Engineering an antibody Fv against an archaeal glycogen-binding domain protein

The target is the AMP-activated protein kinase glycogen-binding domain-containing protein of a Thermoplasmatota archaeon.

Target sequence, possibly a single domain: MGRKGYKMKEDTVVFILEDHLDADEVFVVGNFMGWESGEKDWRMELVDGHWELEVEKDRLSGGFDEFTFVVDGEWLDADKDAENVNYCAGHGYRYVIE

Starting Fv, numbered sequentially along each chain: VH: EVQLVESGGGLVQPGGSLRLSCAASGFTSRSYSDHWVRQAPGKGLEWVASIYVNYGDTYYADSVKGRFTISADTSKNTAYLQMNSLRAEDTAVYYCARDSGINFEYWGQGTLVTVSS VL: DIQMTQSPSSLSASVGDRVTITCRASQRVDWNDEVAWYQQKPGKAPKLLIYSNSNLQSGVPSRFSGSRSGTDFTLTISSLQPEDFATYYCQQPDYGNGITFGQGTKVEIK

All structures and outcomes described here are computed predictions, not laboratory measurements.

Step 1. Heavy-chain G101L replaces a CDR-H3 glycine that grazes target Trp75, Gly90 and His91, while light-chain P93S replaces a proline packed and backbone-bonded to target Ala89. With these substitutions, the binder is predicted to hold the target more firmly, and it becomes the template, the design on which further changes are made. Leu101 packs against target Trp75, Leu76, Asp77 and His91, probably filling space that glycine leaves empty. Ser93 stays in contact with target Ala89.

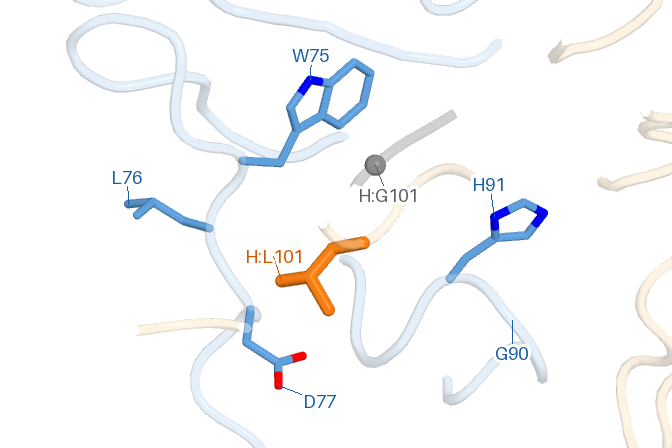
Heavy-chain G101L, with the old residue gray, the new orange, and target Trp75, Leu76, Asp77 and His91 blue. Only one of the repeated predictions is pictured each time, with dashes for its possible hydrogen bonds; a bond that most other predictions lack is treated as absent in the text.

Step 2. Heavy-chain I102K alters an isoleucine lying against target Trp35 and Trp75, and light-chain G96I a glycine that skims target Tyr87. The pair appears highly detrimental to predicted binding and is discarded. No reliable pose emerges. A charge among aromatic rings, or lost flexibility in CDR-L3, could be responsible.

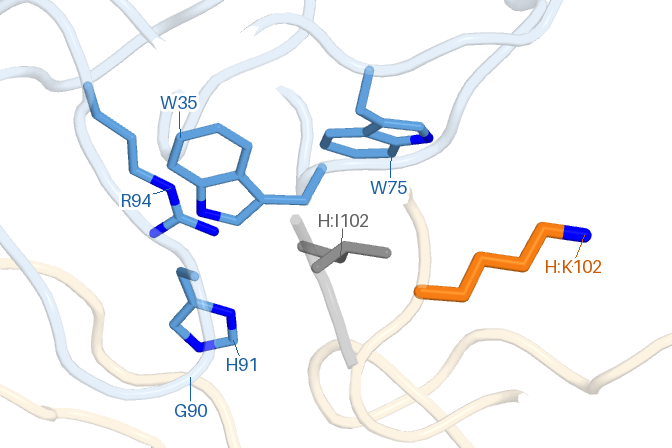
Heavy-chain I102K, overlaid on the earlier pose near target Trp35, Trp75 and His91.

Step 3. Heavy-chain S29Y and light-chain N55W replace residues that hydrogen-bond to target Glu74 and the target Gly34 backbone, respectively. Introducing them sharply decreases predicted affinity, so the template stands. The binder cannot be placed with confidence, and crowding by the larger rings is only a conjecture.

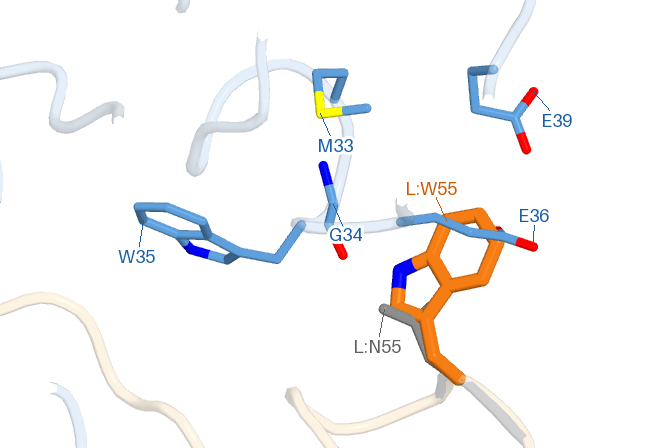
Light-chain N55W, overlaid on the earlier pose near target Gly34, Trp35 and Glu36.

Step 4. Heavy-chain N54R and light-chain N32Y enlarge asparagines in marginal contact with target Asp77 and Glu66, respectively. Per the model, binding moves far downward relative to the template, which is retained. There is no dependable structure to explain the loss, although a lightly engaged residue need not have room to grow.

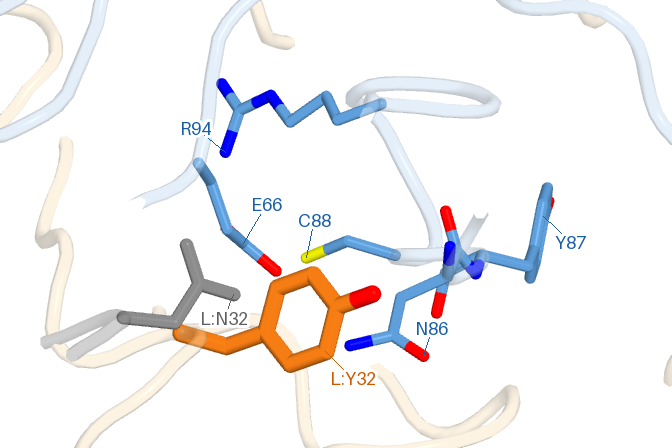
Light-chain N32Y with target Glu66, Asn86 and Arg94.

Step 5. Heavy-chain Y55D removes a ring resting on target Asp77, Lys80 and Tyr93, and light-chain S93D changes a serine bonded to the target Ala89 backbone. On this prediction, the pair would make binding much weaker, and it is dropped. The pose is uncertain, but trading aromatic packing for a negative charge beside target Asp77 is a plausible cost.

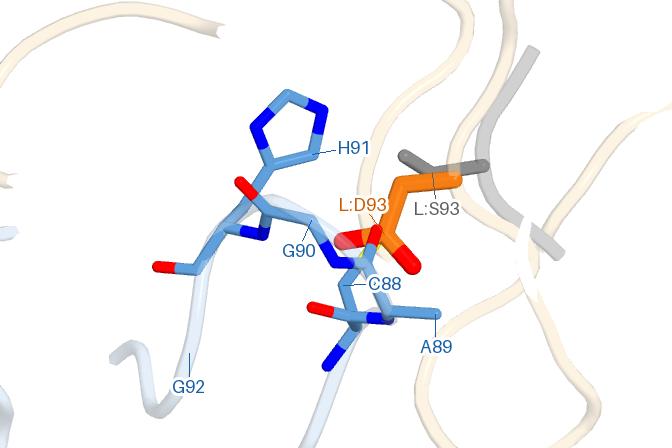
Light-chain S93D, overlaid on the earlier pose near target Ala89, Gly90 and His91.

Step 6. Heavy-chain S29F replaces the serine bonded to target Glu74, and heavy-chain S33I one with no steady contact. The sequence containing both is predicted to bind more tightly and becomes the template. Phe29 packs against target Glu74, while Ile33 brushes target Tyr87, His91 and Gly92, so added nonpolar contact may explain the gain. Tolerance of a ring at heavy-chain position 29 also casts suspicion on light-chain N55W in step 3.

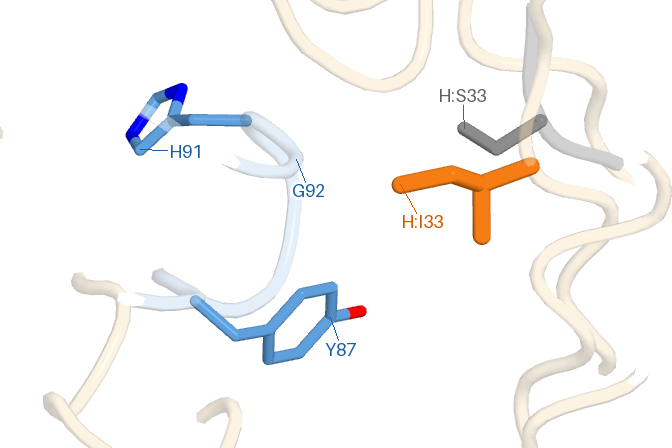
Heavy-chain S33I with target Tyr87, His91 and Gly92.

Step 7. Heavy-chain R30Y replaces an arginine salt-bridged to target Glu74. Heavy-chain I102N replaces the isoleucine that covers target Trp75 and bonds through its backbone to target His91. With these substitutions, the modelled binder holds the target far less firmly, and neither is kept. Tyr30 lies against target His20, Glu74 and Leu76, and Asn102 still meets target Trp75, but the salt bridge and the His91 bond are gone. The extra packing apparently cannot compensate.

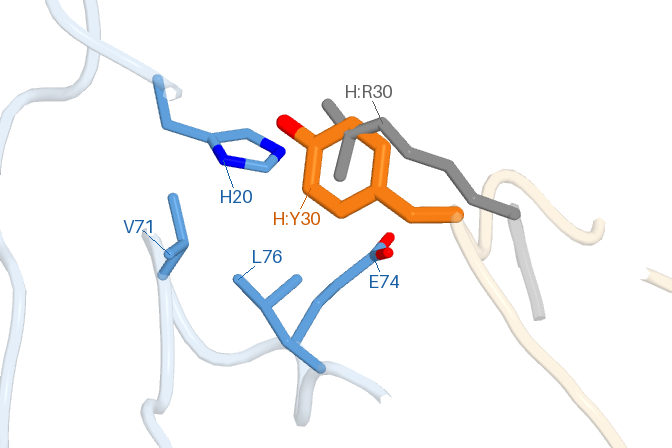
Heavy-chain R30Y with target His20, Glu74 and Leu76.

Step 8. Light-chain Y51M changes a framework tyrosine packed against target Trp75, and light-chain G98S a glycine that just reaches target Ala89. The pair appears detrimental to computed binding, leaving the template in place. Met51 only skims target Trp35, Trp75 and His91, and Ser98 gains no contact. A flexible chain is probably a poorer partner for tryptophan here than a flat ring.

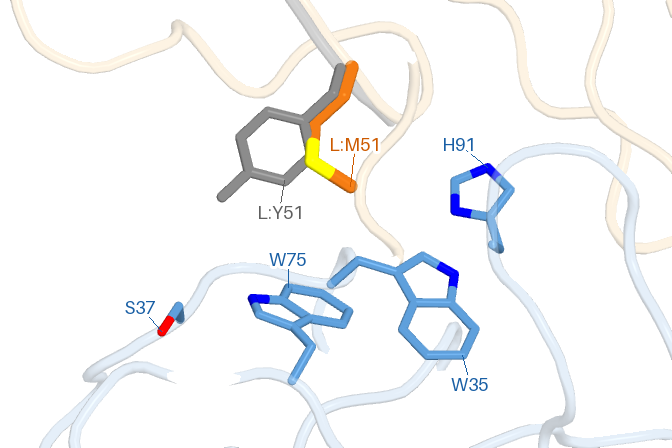
Light-chain Y51M with target Trp35, Trp75 and His91.

Step 9. Heavy-chain Y52D replaces a tyrosine that bonds to target Asp77 and also contacts Tyr87, Gly92 and Tyr93 there. Light-chain D94G removes a side chain at the edge of target Cys88 and Ala89. Introducing both increases predicted affinity, giving a new template. Asp52 sits near the like-charged target Asp77, normally a penalty. However, Gly94 forms a backbone hydrogen bond with target Ala89, and heavy-chain Ile33 and His35 engage target His91 and Gly90, respectively. A closer fit around this loop may outweigh the repulsion.

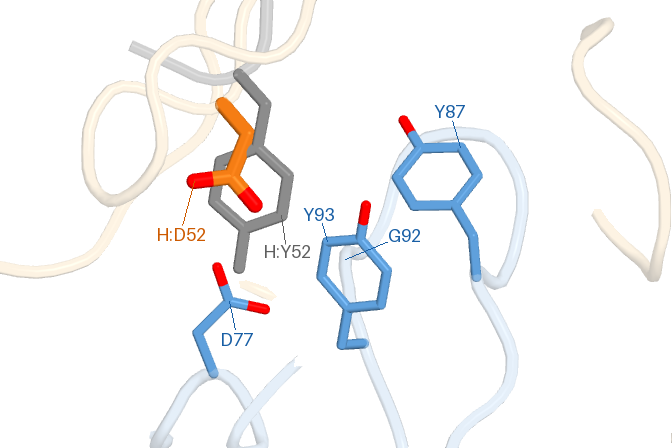
Heavy-chain Y52D with target Asp77, Tyr87 and Tyr93.

Step 10. Heavy-chain Y55Q replaces the ring on target Asp77, Lys80 and Tyr93, and heavy-chain D99T an aspartate bonded to target His91. Per the model, binding moves downward, and the template is unchanged. Gln55 keeps the packing and bonds to target Asp77, but lacks tyrosine's bonds to the target backbone at Ala78 and Lys80. Thr99 merely grazes target Gly90. Lost hydrogen bonds at either site could account for the decline.

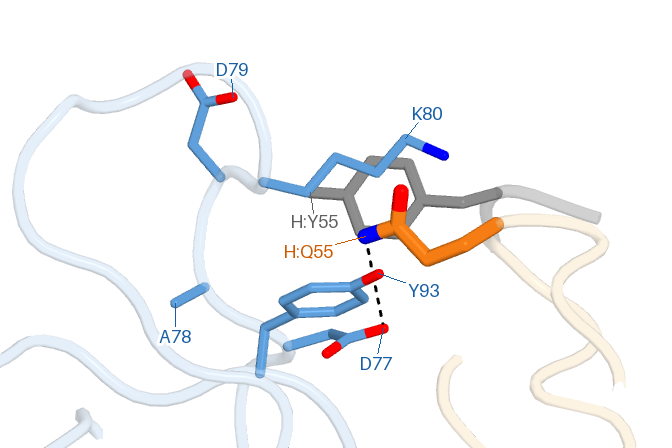
Heavy-chain Y55Q with target Asp77, Ala78, Lys80 and Tyr93.

Step 11. Heavy-chain Y59F removes a hydroxyl bonded to target Tyr93, and heavy-chain I102H changes the residue against target Trp35 and Trp75. On this prediction, the pair would make binding essentially no different, so the template stays. Phe59 preserves packing on target Tyr87. His102 packs against and bonds to target Trp75, with a backbone bond to target His91. Both substitutions may be tolerated, or their effects may cancel.

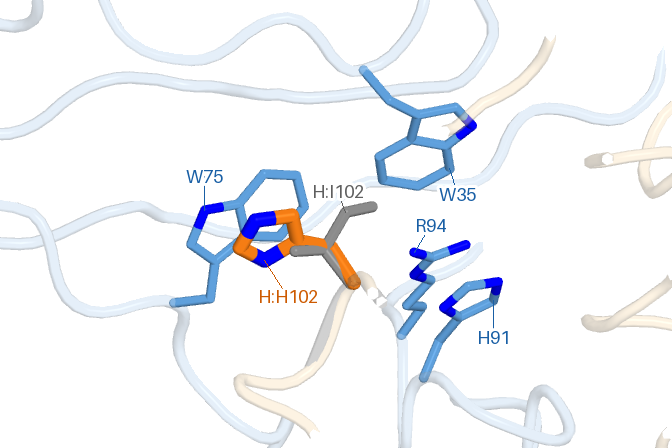
Heavy-chain I102H with target Trp35, Trp75 and His91.

Step 12. Light-chain Q57L alters a residue without steady target contact, and light-chain N97P one that brushes target Tyr87 and Ala89. The sequence containing them is computed to bind more tightly and becomes the template. Neither new residue touches the target consistently, so direct contacts do not explain the gain. Proline may stiffen CDR-L3, and elsewhere light-chain Asn32 acquires a bond to target Arg94.

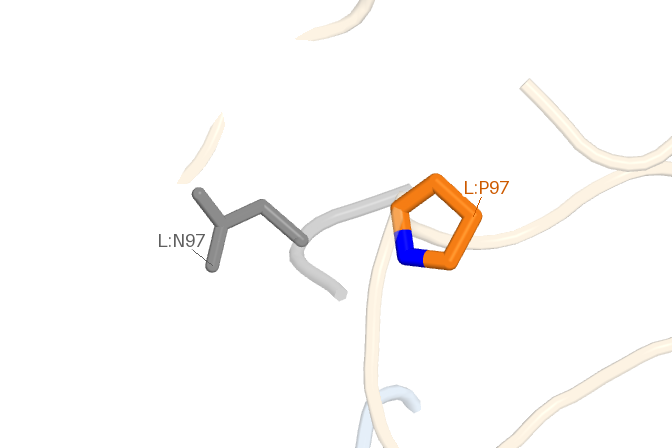
Light-chain N97P, with the earlier binder overlaid on the new pose and no target residue near enough to draw.

Step 13. Heavy-chain D52N neutralizes the charge near target Asp77, while heavy-chain L101G removes the leucine spanning target Trp75, Leu76, Asp77 and His91. With these substitutions, the binder is expected to hold the target much less firmly, and they are set aside. Asn52 bonds to target Asp77, but Gly101 makes little contact and light-chain Tyr51 loses its packing on target Trp75. The missing leucine is the likelier cause.

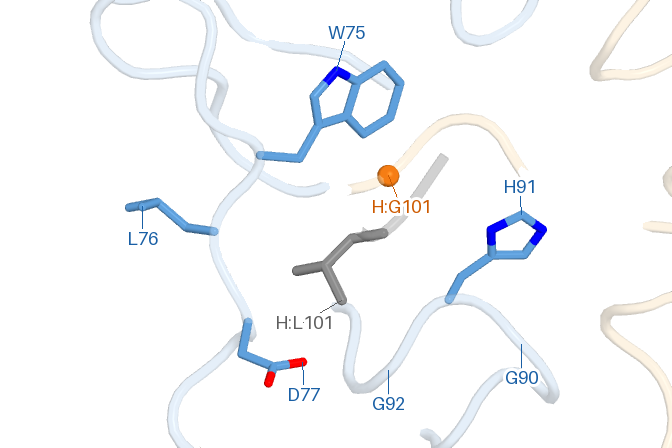
Heavy-chain L101G with target Trp75, Leu76, Asp77 and His91.

Step 14. Light-chain D30N changes a residue with no stable contact, and light-chain I99L one resting on target Ala89. The pair appears inconsequential for predicted binding and is not adopted. Asn30 remains unengaged, while Leu99 covers target Ala89 and Gly90, suggesting that either aliphatic side chain can serve.

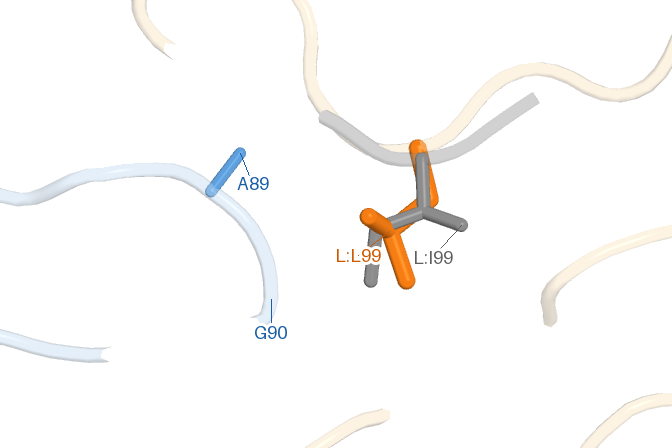
Light-chain I99L with target Ala89 and Gly90.

Step 15. Light-chain W31R replaces a tryptophan against target Phe64, and light-chain N55R an asparagine bonded to the target backbone at Gly34 and Trp35. Introducing the arginines decreases modelled affinity, so the template stands. Arg31 still meets target Phe64 and Arg55 forms a salt bridge with target Glu36. Yet the backbone bonds disappear, as do those from light-chain Asn32 to target Glu66 and Arg94. The salt bridge seems insufficient to repay these losses.

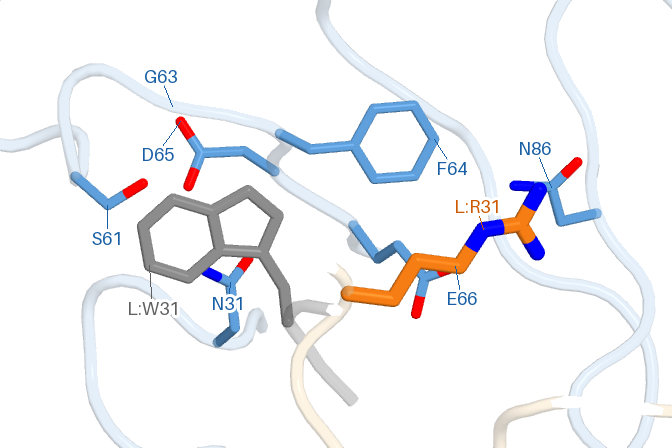
Light-chain W31R with target Phe64, Asp65 and Glu66.

Step 16. Heavy-chain L101G again removes the leucine against target Trp75, Leu76, Asp77 and His91, now with light-chain G98Q at the fringe of target Ala89. Per the model, binding moves downward relative to the template, which is kept. Gly101 makes a backbone bond to target His91 but loses the packing, and Gln98 stays peripheral. Together with steps 1 and 13, this points to the leucine's value, although it is never changed alone.

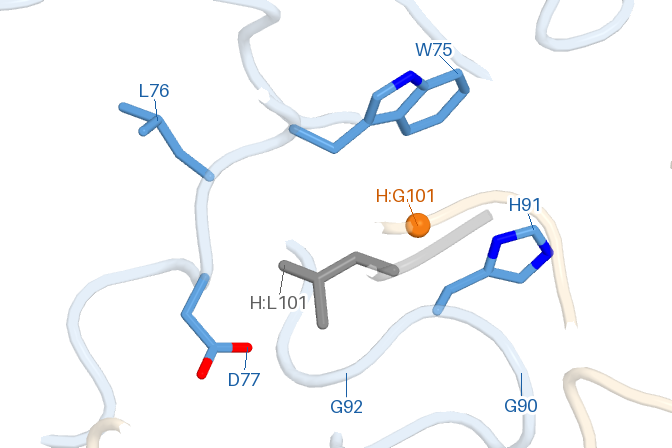
Heavy-chain L101G with target Trp75, Leu76, Gly90 and His91.

Step 17. Heavy-chain I33D and I102V replace isoleucines packed against target Tyr87 and Trp75, respectively. On this prediction, they would make binding far weaker, and neither is carried forward. Asp33 bonds to target Tyr87 but brings another negative charge near target Asp77. Val102 still contacts target Trp75, without the backbone bond to target His91. Repulsion is a likely cause, though the shorter valine may contribute.

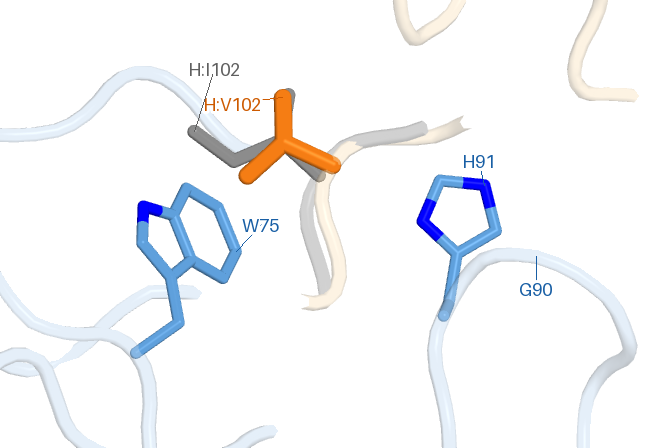
Heavy-chain I102V with target Trp75, Gly90 and His91.

The best design is the template from step 12, which has a confidently modelled interface and is predicted to bind far better than the starting Fv. It carries heavy-chain S29F, S33I, Y52D and G101L, and light-chain Q57L, P93S, D94G and N97P.

Final sequence: VH: EVQLVESGGGLVQPGGSLRLSCAASGFTFRSYIDHWVRQAPGKGLEWVASIDVNYGDTYYADSVKGRFTISADTSKNTAYLQMNSLRAEDTAVYYCARDSLINFEYWGQGTLVTVSS VL: DIQMTQSPSSLSASVGDRVTITCRASQRVDWNDEVAWYQQKPGKAPKLLIYSNSNLLSGVPSRFSGSRSGTDFTLTISSLQPEDFATYYCQQSGYGPGITFGQGTKVEIK

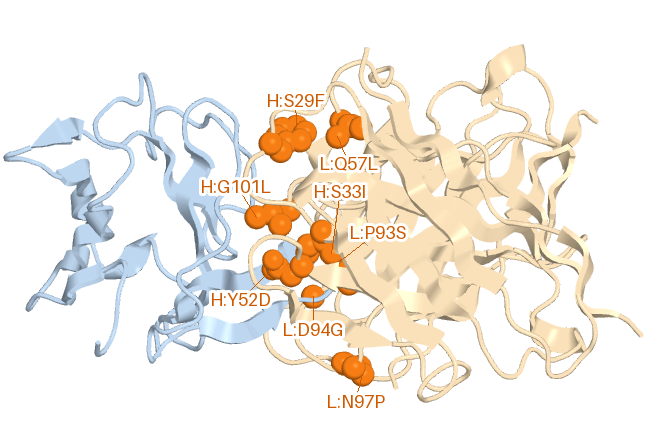
The final complex, with the target pale blue, the binder pale orange and the substituted side chains as orange spheres.

Because substitutions come in pairs, the preferences of single positions are inferences. The predictions favor enclosing target Trp75 with substantial side chains: leucine at heavy-chain 101, isoleucine or perhaps histidine at heavy-chain 102, and tyrosine at light-chain 51. They also favor a close fit along target Tyr87 to His91, using small residues at light-chain 93 and 94, aliphatic ones at heavy-chain 33 and light-chain 99, and a ring at heavy-chain 59.

Around this center, the favored design sets heavy-chain Phe29 and Arg30 against target Glu74, and heavy-chain Tyr55 and Asp57 against target Lys80 and Tyr93. Light-chain Trp31 covers target Phe64, while light-chain Asn32 and Asn55 supply hydrogen bonds from compact side chains.

The predictions disfavor glycine at heavy-chain 101, lysine or asparagine (and possibly valine) at heavy-chain 102, aspartate at heavy-chain 33 or 55, and bulky replacements at heavy-chain 54 or light-chain 32 and 55. Charge alone is an unreliable guide: heavy-chain Asp52 is accommodated beside target Asp77, whereas a new salt bridge to target Glu36 accompanies weaker predicted binding.